Interviewer: What chemical problem does this site pose?

Designer: A binder has to cover exposed aromatic and aliphatic side chains on strands and loops while accommodating the charges around them. The target is an RNA 2',3'-cyclic phosphodiesterase from Bacteroidia, and the binder is a nanobody. All structures and binding outcomes here are computed, not measured.

Interviewer: The target sequence is: MKRLFCAVKIKPSGEITDAIYHFRESLTKERINWVSPENLHLTLKFFGDTPVRDLDAIVQALQKAASLASPFSFSIKGCGTFGNPRMPRVLWFGIDQPHGLQSLYHTVNKALEPLGYVPDKKVFVPHLTIGRIRHLEDTRILQELLGEYEESGFGKVMVTRFHLFESILRPQGPEYHILENFSL

The starting nanobody, numbered sequentially rather than by an antibody scheme, is: QVQLQESGGGLEQAGDSLRLSCAASGLTFSYNFMGWFRQAPGKEREFVAYINISSGSTYYTNSVKGRFTISRDNAKNTVYLQMNSLKPEDTAVYYCARFTPGGSGGGYGSDDYWGQGTQVTVSS

A model of the two together, with the target as the first chain:
């Protein structure tokens, strides 16, 4: 069994890195599992615990999906949270111009359907997770940061590939290993 | 508590326009994504459009691109759906929602918030 997901890897700019560290420094008393900058990504499909025998079929389906897609760009802009509005669970930076990511998401999920991977019925909203919130003692600091970065731009990203990752849980956080690259 | 309230539905002829409104209340954190969904008789509810409330970024299902525009008025905590060039296949109950995203492997919380719905009927 390997814990698998496929995603677009994000190489952090100085702007993204500075903003993430500003959040971390401001929220040191809160219980947040921060995403390290080298682990930044946009998930297209989460497979979860997957038998190793399924890997070849998954790779072939993802290669087919890549052959049906073209390179595109998007911008990272704004921030927000997901989860219950009173008890947020995910902190993220937003995606502007999401059409290319939406198209790639649908192409990937369609290529996986013959293998029995049913697409999520919920709508795909591209986002860049920067932290997972376990507990907030004082919500005011996060609310101020969300307001400060609400309209902020963090640059443009060109997408020419996506990856199949293995996720390995470590005491210091998840470690992601690229198993395959898929060029668009 | 979070409440979403749609208005603006009605009976229109093909080619006409209609504007739906969704007022939101009861939020502790800013909503960053709001959307419109619709459900035709005998069909599953389907996605129409979403907007990032803070940045203004939008996304539309293919069947409404170029005809529908989602927008917001943050001072009123209101999201709109401007529907132009209406077609009979647009006939549905339209729902405003704050929704949980798909494709992320879970862990975001399960609470979607929906309005009561407003009927849009388009005759040929």

What does S57->K do?

Designer: In the binder's CDR2, S57 rests against the target's D96 and hydrogen bonds to it. The variant scores far below the start, and the model cannot place it with confidence. Lysine might seem a natural partner for aspartate, but this spot probably suits a short hydrogen-bonding side chain.

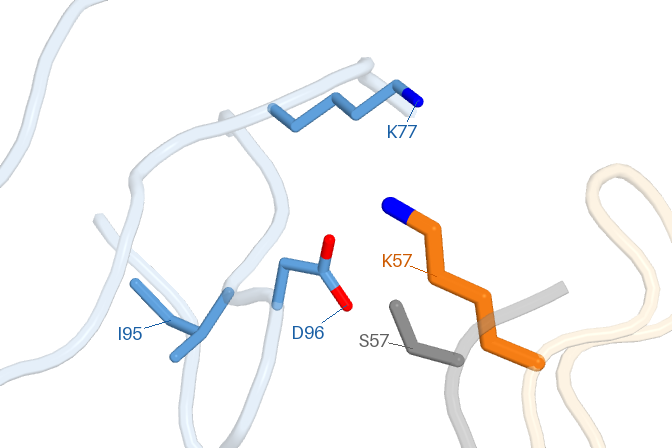
S57->K near target K77, I95 and D96, with the old side chain gray, the new one orange and target residues blue. The close-ups each come from a single predicted structure, whose polar contacts are dashed; a bond that most other predictions lack is treated as absent in the text.

Interviewer: What about Y50->S/S104->W?

Designer: Y50 in CDR2 hydrogen bonds to target Q102 and lies against V125, while S104 in CDR3 only grazes target H127. By the model, this variant is far less likely to bind than the start. No reliable pose emerges. Losing one ring, adding another, or both could be responsible.

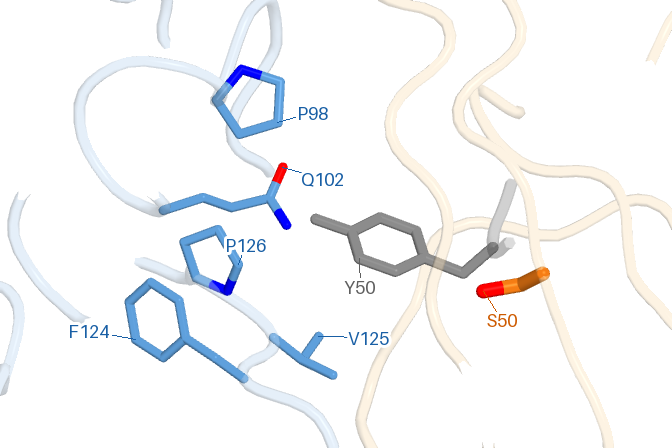
Y50->S beside target Q102, V125 and P126.

Interviewer: And F33->H?

Designer: F33 in CDR1 sits on a hydrophobic patch formed by the target's F82, W92 and V125. The variant scores about level with the start, so F33 stays. Histidine meets the same residues, and binder S57 gains a hydrogen bond to the backbone of target I95. A flat ring may be enough here, even a more polar one.

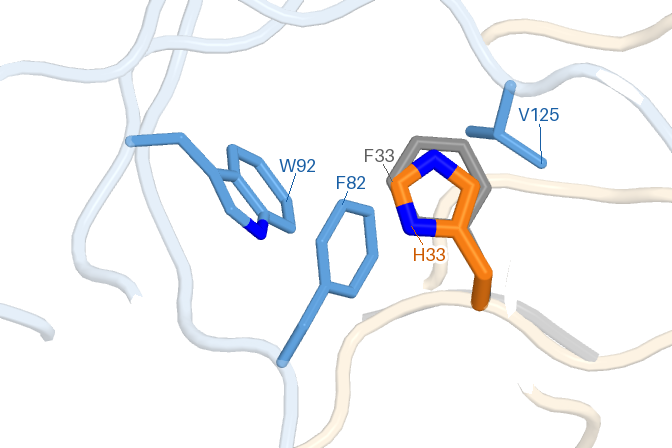
F33->H with target F82, W92 and V125.

Interviewer: How does Y50->L fare?

Designer: This replaces only the tyrosine that meets target Q102 and V125. It scores far below the start, with no dependable pose. Hydrophobicity alone apparently cannot stand in for tyrosine's ring, reach or hydroxyl.

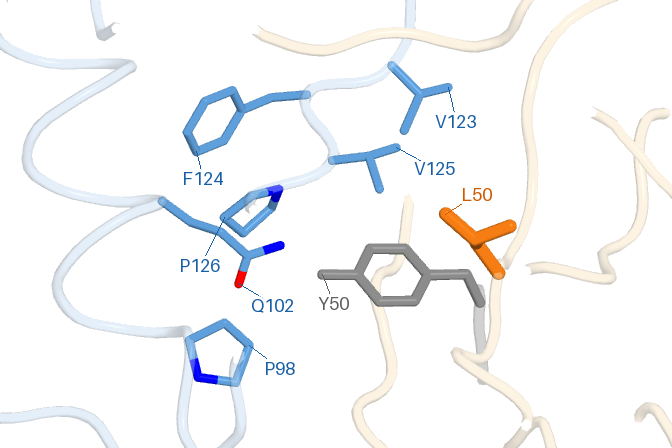
Y50->L among target Q102, V123, V125 and P126.

Interviewer: What happens with S54->E?

Designer: S54 in CDR2 lightly brushes target C79, E150 and E151. The model finds binding about as likely as before, and the substitution is not kept. The glutamate lies near the like charge of target E150, and binder Y59 loses contact with target P98. Water at this edge may soften the repulsion.

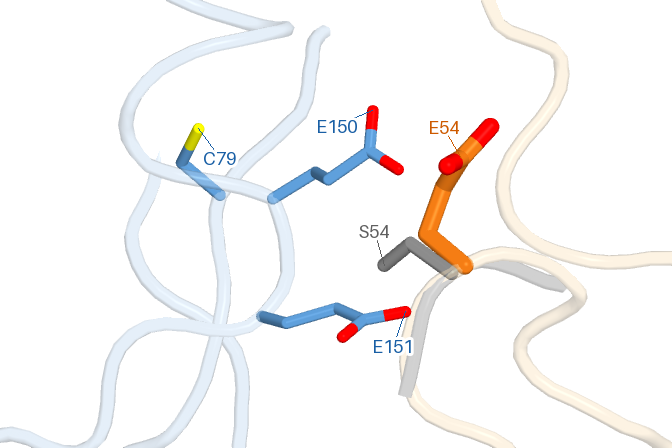
S54->E near target C79, E150 and E151.

Interviewer: And Y50->V/Y108->L?

Designer: Besides Y50, with its contacts to target Q102 and V125, this replaces CDR3's Y108, which lies against target F82, V90 and H127 and hydrogen bonds to that histidine. The pair scores far below the start and has no trustworthy placement. That fits a need for tyrosine at 50, but the effect at 108 cannot be separated out.

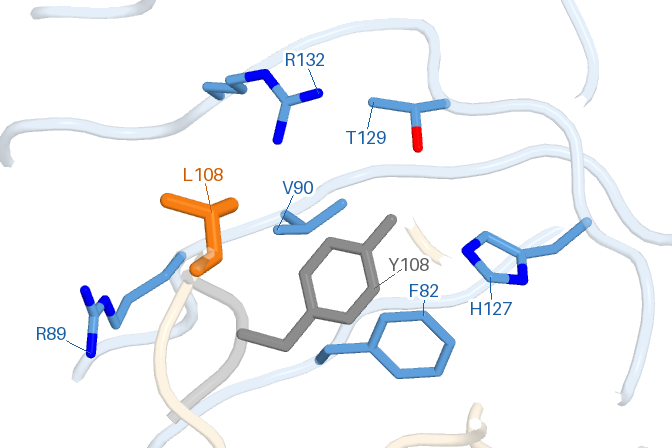
Y108->L with target F82, R89, V90 and H127.

Interviewer: What comes of F29->L/G103->L?

Designer: F29 in CDR1 nestles among target P88, T139, L142, Q143 and L146, and the backbone of G103 in CDR3 hydrogen bonds to target D120. This variant scores above the start and becomes the best design so far, carrying both substitutions forward. Yet L29 has no consistent target contact, and L103 only skims D120 and H127. The contacts do not explain the gain, and neither substitution can take the credit alone.

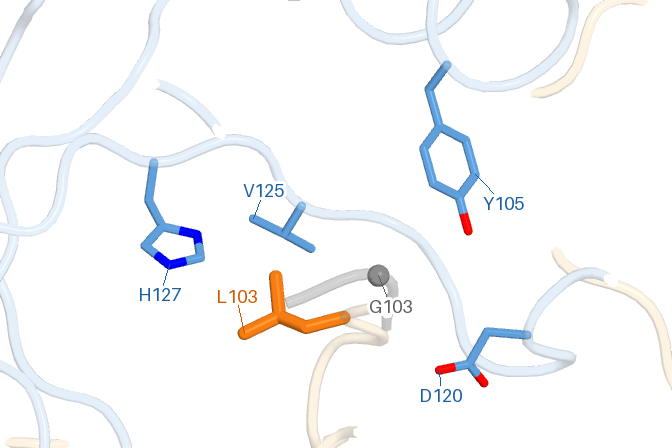
G103->L near target Y105, D120, V125 and H127.

Interviewer: On that background, what does F99->L do?

Designer: F99 in CDR3 covers V123 and V125 on a target loop. With leucine the design is more likely to bind, by the model, so L99 is kept. It touches the same valines, but the pose shifts. The binder's Y31 now meets target G80, pairs backbone to backbone with T81, and hydrogen bonds to the backbone of G147. Binder Y50 and G102 lose their links to target V123, and binder Y59 leaves target H99. The smaller side chain may let the nanobody settle differently.

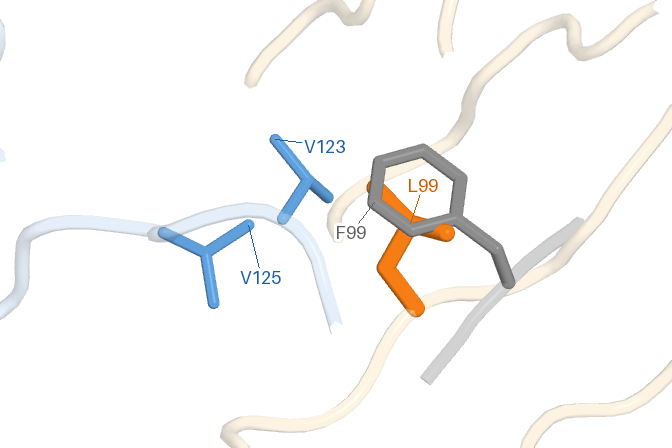
F99->L beside target V123 and V125.

Interviewer: What about S30->R/Y31->E?

Designer: Both are in CDR1. S30 hardly reaches target E150, while Y31 lies across target G80, L146, G147 and E150 and makes the hydrogen bonds just described. The variant scores below the best design so far and is dropped. R30 forms a salt bridge with E150, but E31 retains only the T81 backbone bond and the L146 contact. The bridge probably cannot repay the loss of the ring, though the two effects are entangled.

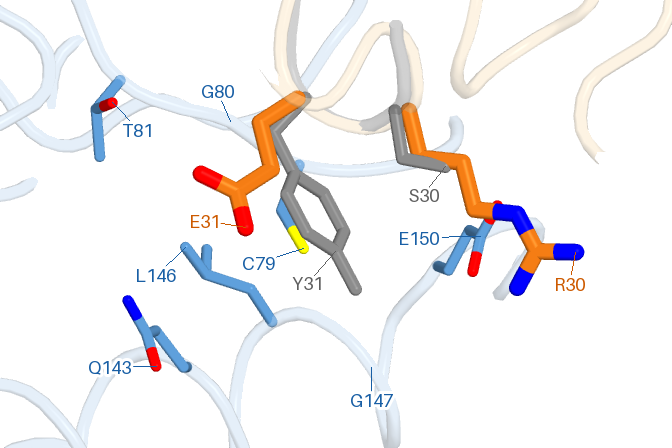
S30->R/Y31->E with target G80, T81, L146 and E150.

Interviewer: And G109->L?

Designer: G109 in CDR3 has no lasting contact with the target. Leucine makes binding far less likely, by the model. It just brushes target F82 and G83, and although binder Y50 regains target V123, target K122 loses its hydrogen bond with binder T100 and its salt bridge with binder D112. Glycine may permit a loop shape that holds those partners in place.

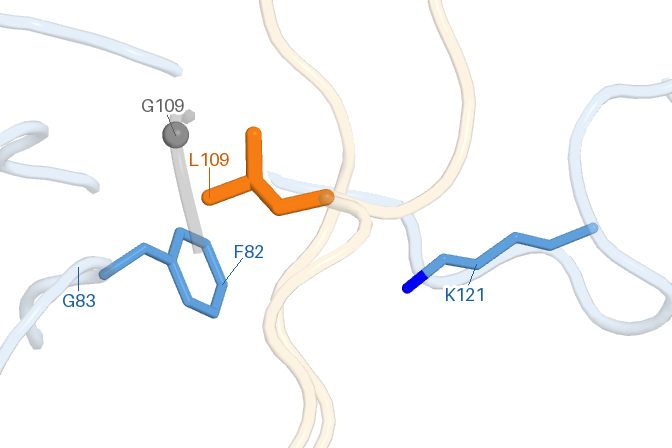
G109->L near target F82, G83 and K121, with the old binder laid onto the new pose.

Interviewer: How does Y31->T/Y108->P turn out?

Designer: Y31 spans the target's G80 strand and L146 helix, and Y108 at this stage rests on target F82 and V90. The result scores far below the best design so far. T31 makes only glancing contacts and lacks the T81 backbone bond, while P108 has no steady partner. Binder S57 gains a hydrogen bond to the backbone of target Q97. Either lost ring could matter, and proline may also distort CDR3.

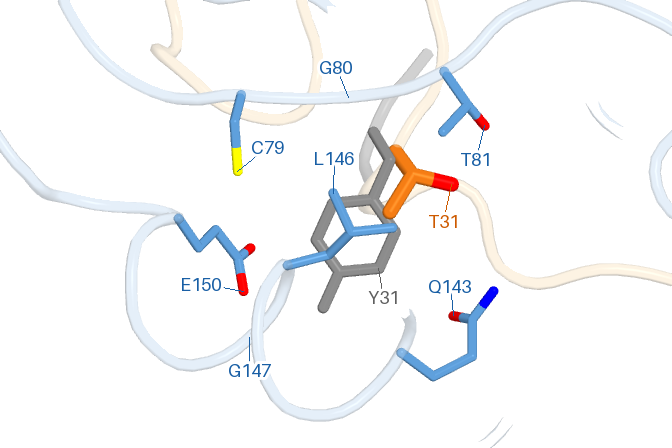
Y31->T among target G80, T81, L146 and G147.

Interviewer: What does L99->K give?

Designer: L99 lies on target V123 and V125. Lysine there scores far below leucine, and the model settles on no convincing pose. Since phenylalanine and leucine both fit, the likely cost is burying a charge against the valines.

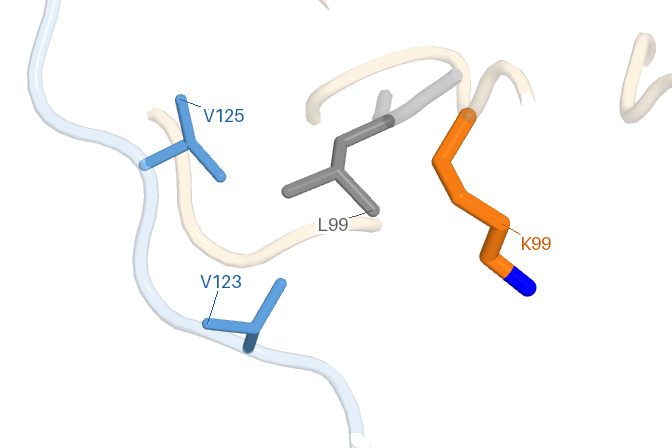
L99->K beside target V123 and V125.

Interviewer: And Y31->K by itself?

Designer: The binder's tyrosine contacts target G80, T81, L146, G147 and E150. By the model, this variant is far less likely to bind than the best design so far. K31 keeps the T81 backbone bond and touches L146, but forms no salt bridge with E150, whose backbone gains a hydrogen bond from binder S54. Together with the glutamate and threonine variants, this suggests that tyrosine's broad ring and hydroxyl matter more than charge.

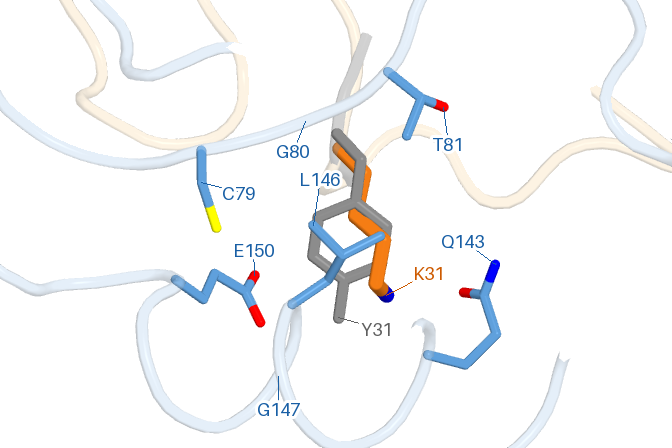
Y31->K with target T81, L146, G147 and E150.

Interviewer: What happens with N52->I?

Designer: N52 in CDR2 leans on target W92. This variant scores far above the best design so far and takes its place. I52 contacts both W92 and G94. Farther away, binder T100 gains a backbone hydrogen bond to target K122, and binder S104 pairs backbones with target F46, while binder Y31 loses its packing against G147. A branched hydrocarbon probably suits the tryptophan surface better than an amide, which pays to shed its water.

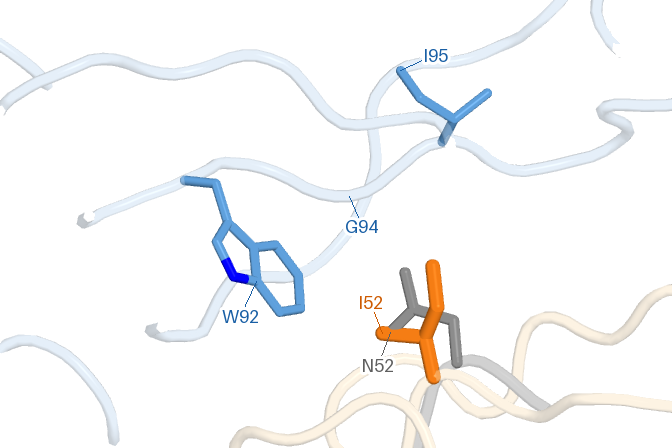
N52->I near target W92, G94 and I95.

Interviewer: What about Y108->W?

Designer: With I52 in place, binder Y108 sits against target R89 and V90. Tryptophan scores about the same, so tyrosine stays. W108 merely grazes target R132, which suggests that the tyrosine's packing is not essential in this pose.

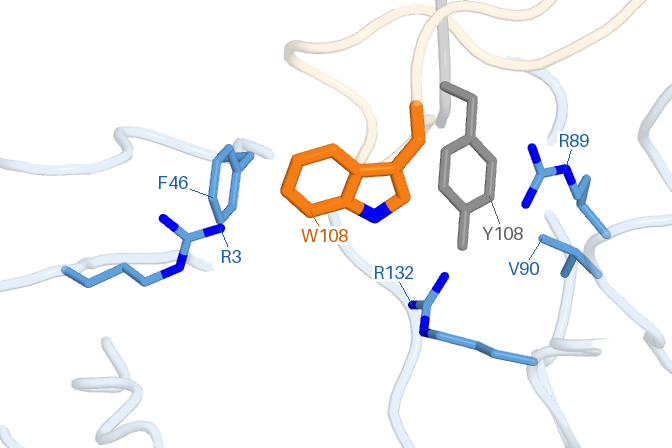
Y108->W with target R89, V90 and R132.

Interviewer: Which design comes out best overall?

Designer: The one carrying F29->L/N52->I/F99->L/G103->L, which scores far above the start and has a confidently predicted interface. Its sequence is: QVQLQESGGGLEQAGDSLRLSCAASGLTLSYNFMGWFRQAPGKEREFVAYIIISSGSTYYTNSVKGRFTISRDNAKNTVYLQMNSLKPEDTAVYYCARLTPGLSGGGYGSDDYWGQGTQVTVSS

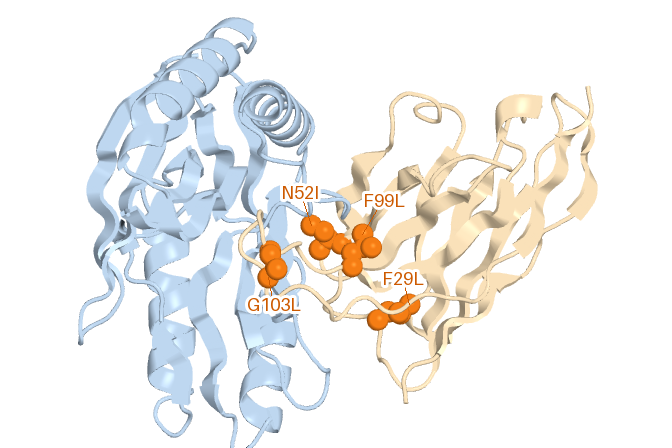
The whole final complex, with the target pale blue, the binder pale orange and side chains that differ from the start as orange spheres.

Interviewer: So what does this target want from a binder?

Designer: The predictions favor nonpolar cover for its exposed hydrophobic surface: isoleucine at binder position 52 on target W92 and G94, leucine at 99 on V123 and V125, and a flat ring at 33 over F82, W92 and V125. They favor tyrosine at 31, reaching from the G80 strand to the L146 helix. They also favor tyrosine at 50, although its replacements all precede the shift in pose, and it ends up against target P126.

Around that core, the modelled interface uses polar partners: the small binder S57 for target D96, and binder T100 and D112 for target K122. Leucines at 29 and 103 are supported only as a pair, while 54 tolerates glutamate and 108 tolerates tryptophan. The predictions argue against lysine at 57 or 99, leucine in place of G109, and trading the tyrosine at 31 or 50 for the non-aromatic side chains seen here. An opposite charge nearby is not enough reason to add a charged residue.